Engineer: The target is Dnd system-associated protein 4 from Cyanobacteriota, possibly one domain of it: MSLNRIRISKEQADFVKSLLSEDGSTGPFQTYADIIAFAAALGVIQKHSVSVTNPAKEPAPISVEIFVSRGYDWLFKLLAIALTQDPKILSVHDPQAEEQRLRIFEEYANGGLEKLRERLKGSVDYTERISLIINQTRSKKQDTPDEFDLSRFL

The starting minibinder is: DEEKKFNKVAKKYLKKVLQADTPEEAFEIAEKGAKYVKKNFKDKKYRKTFVIIMLLAGIILELLDKIKKKIKNPKLKKLIKSIFKDNN

The predicted pose of the binder on its target:
Amino acid sequence: MSLNRIRISKEQADFVKSLLSEDGSTGPFQTYADIIAFAAALGVIQKHSVSVTNPAKEPAPISVEIFVSRGYDWLFKLLAIALTQDPKILSVHDPQAEEQRLRIFEEYANGGLEKLRERLKGSVDYTERISLIINQTRSKKQDTPDEFDLSRFL
Amino acid sequence: DEEKKFNKVAKKYLKKVLQADTPEEAFEIAEKGAKYVKKNFKDKKYRKTFVIIMLLAGIILELLDKIKKKIKNPKLKKLIKSIFKDNN
């Protein structure tokens, strides 16, 4: 168990691979880190987390440095504060705070993947379906008509 | 190369969207970015990726709104704002 790597459940491995882009024709994500970051945010907003009991070998656990290089270092902190509302979770010099931020990220990423997998079952165009799912979920709770619906640019 | 150029553009628009003052401004920035990507990057994968990144931005903005409503401590509010701001 590595506290500096993010693991994906074995049940989600094939689904995660299917979300990757190849030659611009299939999945909308460039890297596994992008998928996991998106799933973590989705899991948190939908309040759904899943502990990893049987981690996948492929994708292999992904180092925190990879997420940082993709520009997601802020996301670990944001998701942690959103859930705990405790400023101590933001400490950069406290190893236990860092461990908790990463555990939150991992568990909510796997929760978000579970939600996406169920909603995308049988889909051919993931980008349009993901857009629809997210916009339908958010529109129930918004007063404004403005949504982040950019599907017309696809 | 083109992928490196796209990543720079996507990062720029994501940062601008997350720092917008209103939801209307955030969407206008996202829409401008989507138009730019469609015009300047021919491979359809870039349009798909950009739309997904903007969906992430929308989720993050909703989380920020919920956090602001729950957190009363002014020092913590400043810390949260600093998570997104570059010192550049």

Analyst: All structures and outcomes here come from prediction, with nothing measured in a lab.

Engineer: The first trial swaps binder Glu62 to Asp and Leu76 to Phe. On the target, Glu62 touches Ile45 and salt-bridges Arg138, while helix 4's Leu76 meets Ile81 and Pro87.

Analyst: This is expected to be a stronger binder and becomes the working design. The shorter Asp62 leaves Ile45 but keeps the bridge, and Phe76 meets the same partners. Either could fit more snugly.

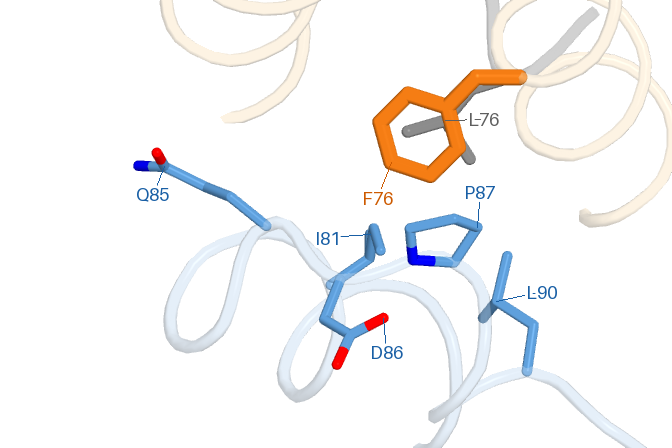
Leu76 to Phe near Ile81 and Pro87, with the old side chain gray, the new orange and target residues blue. Each close-up shows one of several predicted models, with close polar atoms joined by dashes; the text goes by what most predictions agree on, which may be fewer bonds.

Engineer: What about Leu61 to Val with Ile83 to Lys? Leu61 grazes the target's Phe148; Ile83 rests against its Trp74, Lys77 and Leu90.

Analyst: The pair comes out behind in the prediction. Val61 has no stable contact, and Lys83 only brushes Trp74. A charge probably suits this largely greasy patch poorly.

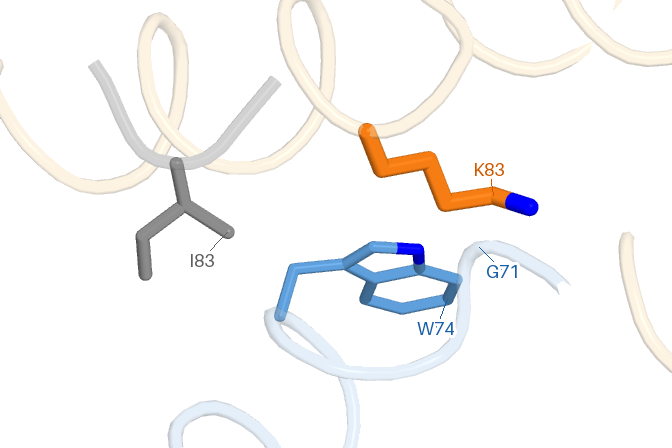
Ile83 to Lys near the target's Gly71 and Trp74.

Engineer: And Phe27 to Tyr, Ile67 to Gln and Phe76 to Ala? Their respective target partners are Phe148 and Leu150, Ala82, and Ile81 and Pro87.

Analyst: Together they are expected to reduce affinity. Tyr27 hydrogen-bonds to the target's Arg152, and Gln67 to its Gln85 and Ala82 backbone, but Ala76 loses Ile81. Lost nonpolar contact may outweigh the new bonds.

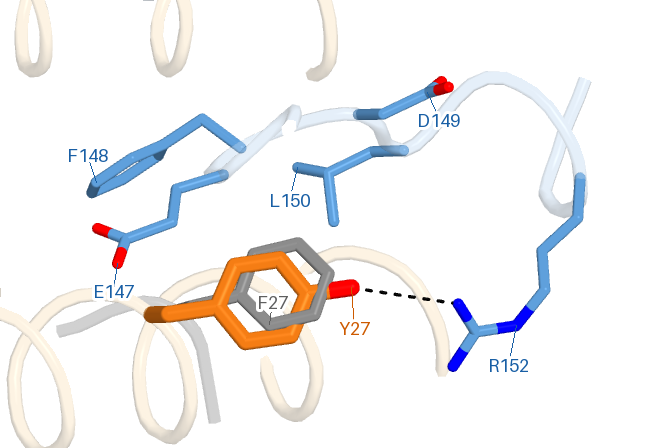
Phe27 to Tyr near the target's Phe148, Leu150 and Arg152.

Engineer: In helix 3, how about Ile60 to Leu and Asp62 to Ser? Ile60 touches the target's Trp74 and Leu78, and Asp62 pairs with its Arg138.

Analyst: That is expected to be a much weaker binder. Leu60 keeps its partners and adds the target's Leu75, but neutral Ser62 cannot form the salt bridge, the likelier cause.

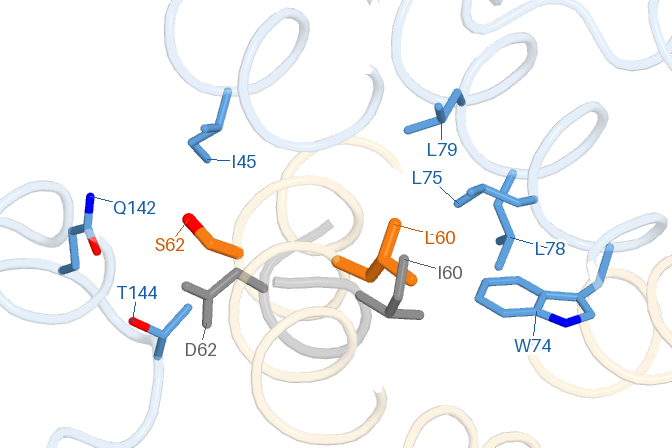
Ile60 to Leu and Asp62 to Ser near the target's Ile45, Trp74 and Leu78.

Engineer: Next come Lys35 to Arg, Asp62 to Ala and Ile67 to Lys, where the old residues contact the target's Phe153, Arg138 and Ala82, respectively.

Analyst: The prediction puts this far behind, with no reliable placement on the target. Removing the acid again, while putting a charge at a nonpolar contact, could explain it.

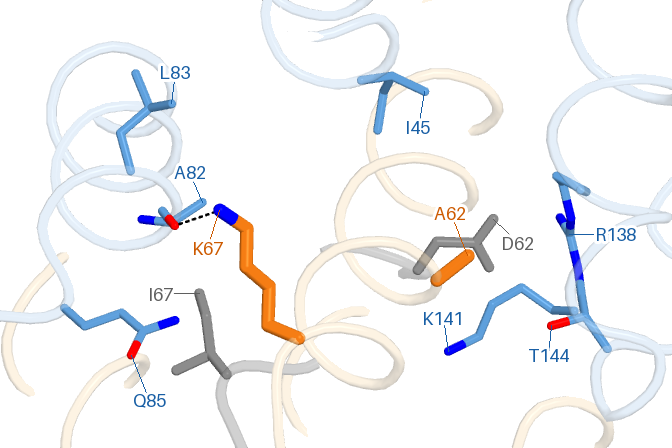
Asp62 to Ala and Ile67 to Lys near the target's Ala82 and Arg138.

Engineer: What of Asn7 to Asp, Leu56 to Ile and Ile59 to Gly? On the target, Asn7 hydrogen-bonds to Gln30, Leu56 touches Phe38, and Ile59 sits among Ala41, Ile45 and Ile134.

Analyst: Predicted affinity drops sharply, and the binding arrangement is uncertain. Gly59 probably leaves a cavity and loosens helix 3, though the other swaps may contribute.

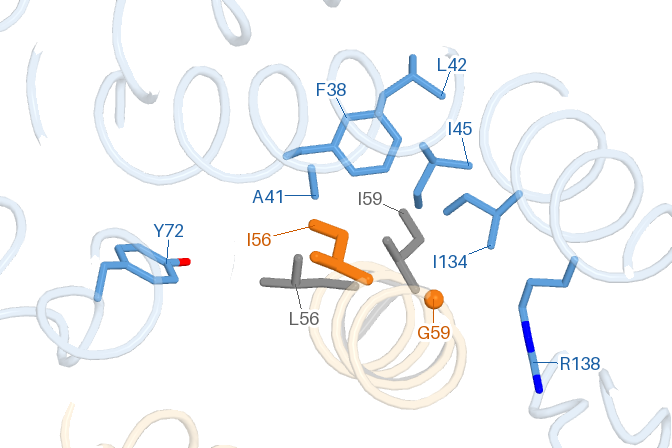
Ile59 to Gly and Leu56 to Ile near the target's Phe38, Ala41 and Ile134.

Engineer: Suppose Phe27 to Tyr comes with Ala57 to Gly, both in helices. Phe27 lies against the target's Phe148 and Leu150; Ala57 skims Phe148.

Analyst: This comes out ahead in the prediction and is now the working design. Tyr27 keeps those contacts, adds the target's Glu147 and hydrogen-bonds to its Asp149 backbone. Gly57 makes no lasting contact. The bond may help, but neither swap is tested alone.

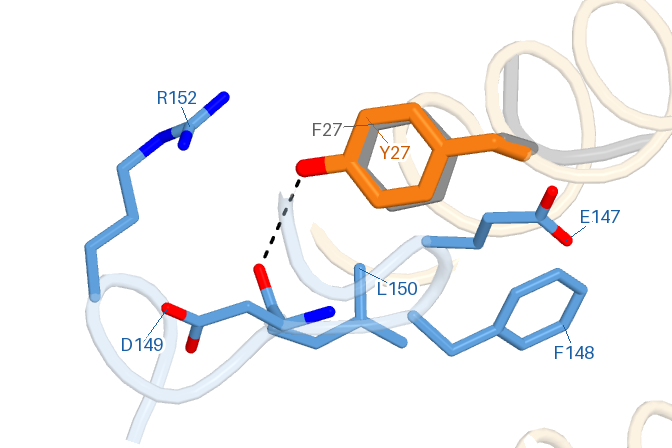
Phe27 to Tyr near the target's Glu147, Phe148, Asp149 and Leu150.

Engineer: And Leu55 to Ile with Asp62 to Glu? Leu55 meets the target's Phe38, Ile130, Ser131 and Ile134, while Asp62 bridges to its Arg138.

Analyst: A large loss of affinity is expected. Ile55 loses Ile130, and Glu62 trades the bridge for a hydrogen bond to the target's Thr137. Glutamate forms that bridge in the starting design, so length alone is no explanation; branched Ile55 may shift the helix.

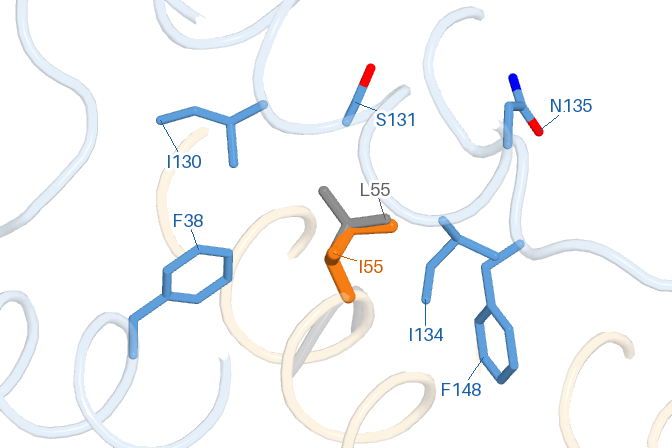
Leu55 to Ile near the target's Phe38, Ile130 and Ile134.

Engineer: How do Tyr27 to Ile, Glu31 to Trp and Lys70 to Leu fare? On the target, Tyr27 covers Glu147 through Leu150, Glu31 salt-bridges Arg152 and touches Phe153, and Lys70 meets Gln85.

Analyst: They fall far behind in the prediction, leaving no trustworthy complex. Losing both a ring and an acid plausibly loosens helix 2's hold on the target's tail.

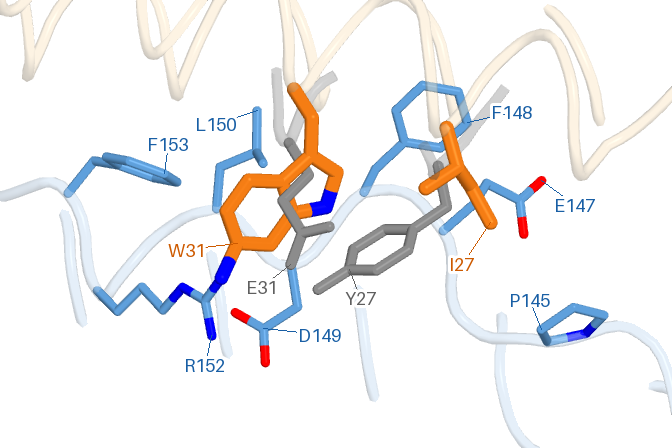
Tyr27 to Ile and Glu31 to Trp near the target's Phe148, Arg152 and Phe153.

Engineer: Take Leu14 to Gln, Val51 to Gly and Leu56 to Ser. Leu14 brushes the target's Trp74, Val51 touches its Thr127, Leu150 and Leu154, and Leu56 its Phe38.

Analyst: A far weaker binder is expected, with no dependable docking. Each swap removes a hydrophobic side chain, probably harming the interface or the binder's fold.

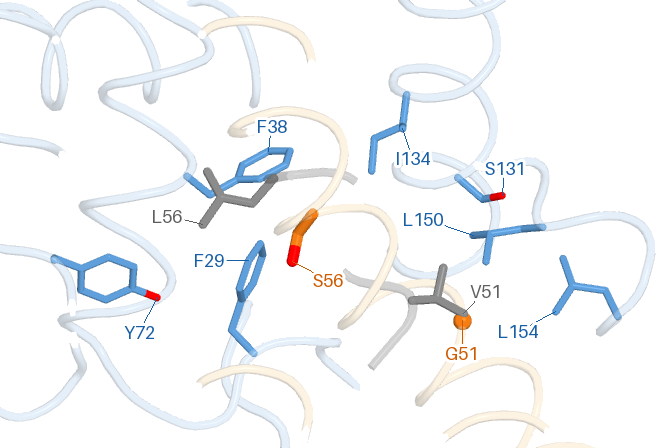
Leu56 to Ser and Val51 to Gly near the target's Phe38, Leu150 and Leu154.

Engineer: What about Lys11 to Arg and Tyr27 to Phe? Helix 1's Lys11 skims the target's Ser69 through Gly71, and Tyr27 bonds to its Asp149 backbone.

Analyst: The prediction is about level, so the working design stays. Arg11 sits near the target's similarly charged Arg70. Phe27 loses the bond but keeps Phe148 and Leu150, suggesting the ring matters more than the hydroxyl.

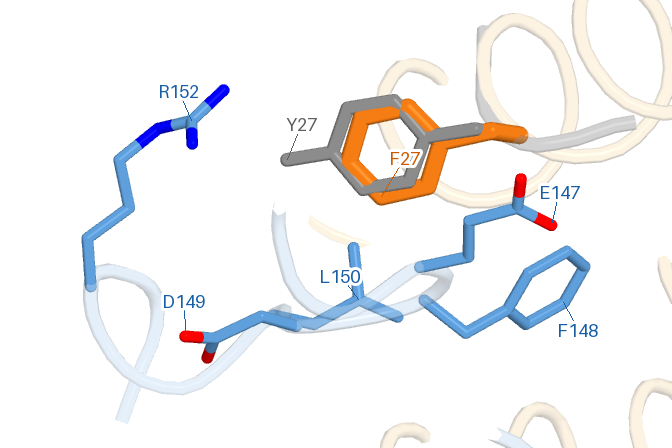
Tyr27 to Phe near the target's Phe148, Asp149 and Leu150.

Engineer: Consider Lys11 to Gln, Ile59 to Leu and Leu63 to Ile. On the target, Lys11 grazes Ser69 through Gly71, Ile59 meets Phe38, Ala41, Ile45 and Ile134, and Leu63 meets Val44 and Ile45.

Analyst: These are expected to enhance affinity, and all enter the working design. Neutral Gln11 hydrogen-bonds to the target's Tyr72 and Arg70 backbone, and binder Glu3 gains a salt bridge to Arg70. Leu59 trades the target's Ile45 for Leu42; Ile63 keeps its partners. Less repulsion near Arg70 or a closer hydrophobic fit could be responsible.

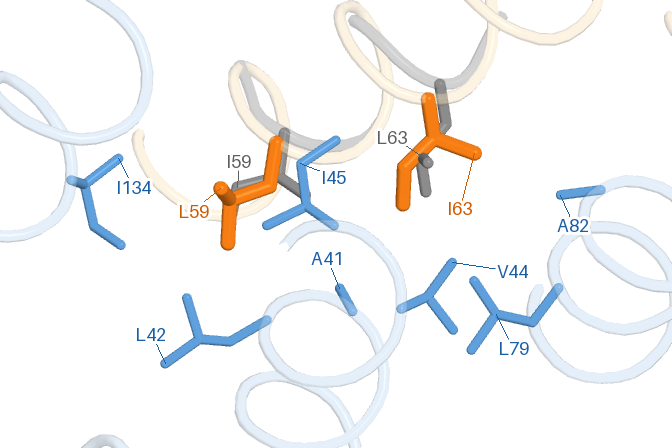
Ile59 to Leu and Leu63 to Ile near the target's Leu42, Val44 and Ile45.

Engineer: And Ile52 to Met with Ile67 to Val? Ile52 nestles among the target's Pro28, Phe29, Phe38, Thr127 and Ile130; Ile67 touches its Ala82.

Analyst: Predicted affinity hardly moves, so neither is kept. Met52 loses only Phe38, and Val67 retains Ala82. Both sites seem to tolerate similar nonpolar residues.

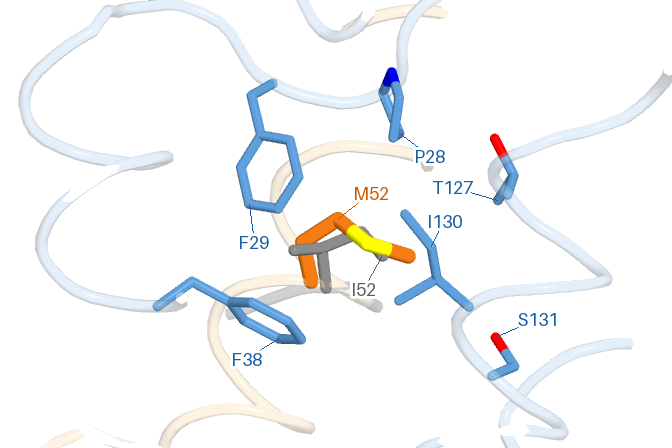
Ile52 to Met near the target's Pro28, Phe29 and Ile130.

Engineer: What if those two swaps are joined by Val51 to Ile? Val51 touches the target's Leu154.

Analyst: This ties roughly with the working design in the prediction and is not adopted. Ile51 also reaches the target's Leu150, with no evident benefit.

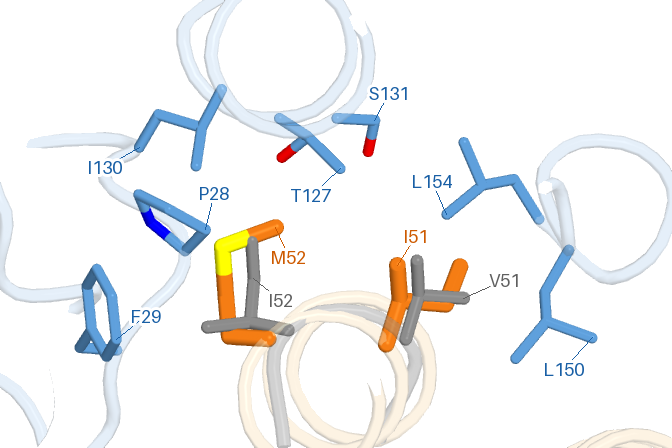
Ile52 to Met and Val51 to Ile near the target's Phe29, Leu150 and Leu154.

Engineer: How about Glu31 to Lys and Asp62 to Tyr? These acids pair with the target's Arg152 and Arg138, respectively.

Analyst: The result is expected to be a weaker binder. Lys31 retains the target's Phe153, and Tyr62 touches its Ile45 and Arg138 and hydrogen-bonds to Lys140. That apparently cannot make up for the lost salt bridges.

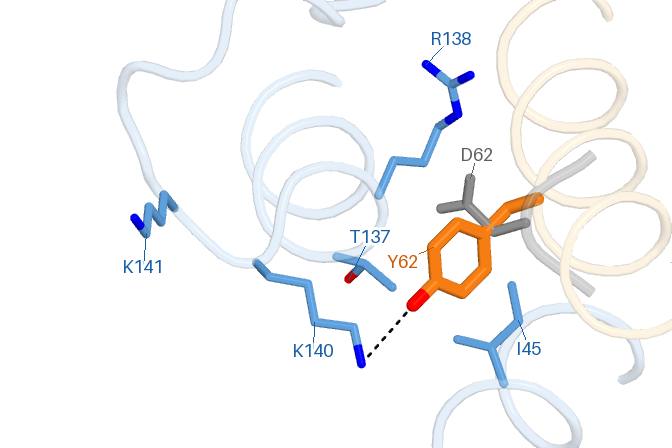
Asp62 to Tyr near the target's Ile45, Arg138 and Lys140.

Engineer: Which design is best overall?

Analyst: The one carrying Gln11, Tyr27, Gly57, Leu59, Asp62, Ile63 and Phe76, far ahead of the start in a confident prediction: DEEKKFNKVAQKYLKKVLQADTPEEAYEIAEKGAKYVKKNFKDKKYRKTFVIIMLLGGLILDILDKIKKKIKNPKFKKLIKSIFKDNN

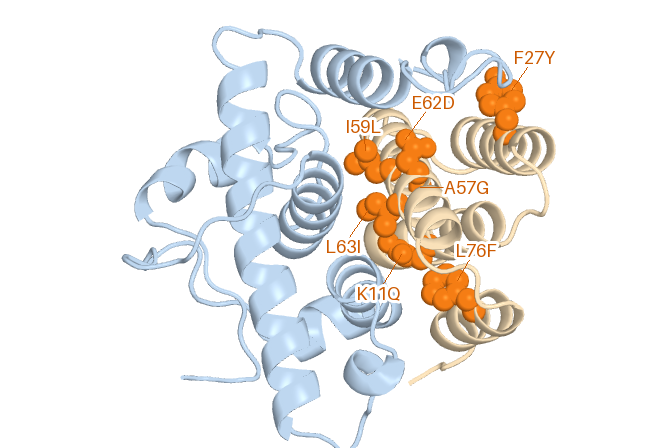
The final complex, with the target pale blue, the binder pale orange and changed side chains as orange spheres.

Engineer: What does this target want?

Analyst: The predictions favor a hydrophobic helix 3, with binder positions 52, 55, 56, 59, 60 and 63 covering the target's surface around Phe38, Ile45, Trp74 and Ile134, and a nonpolar residue at 83 beside Trp74. They favor an aromatic ring at 27 against the target's Phe148, acids at 31 and 62 facing its Arg152 and Arg138, and neutral, polar Gln11 near its Arg70. Avoid removing those acids, charging greasy contacts, or cutting hydrophobic anchors down to Gly or Ser. Even Leu55 to Ile deserves caution. Since the swaps come in groups, each preference remains an inference.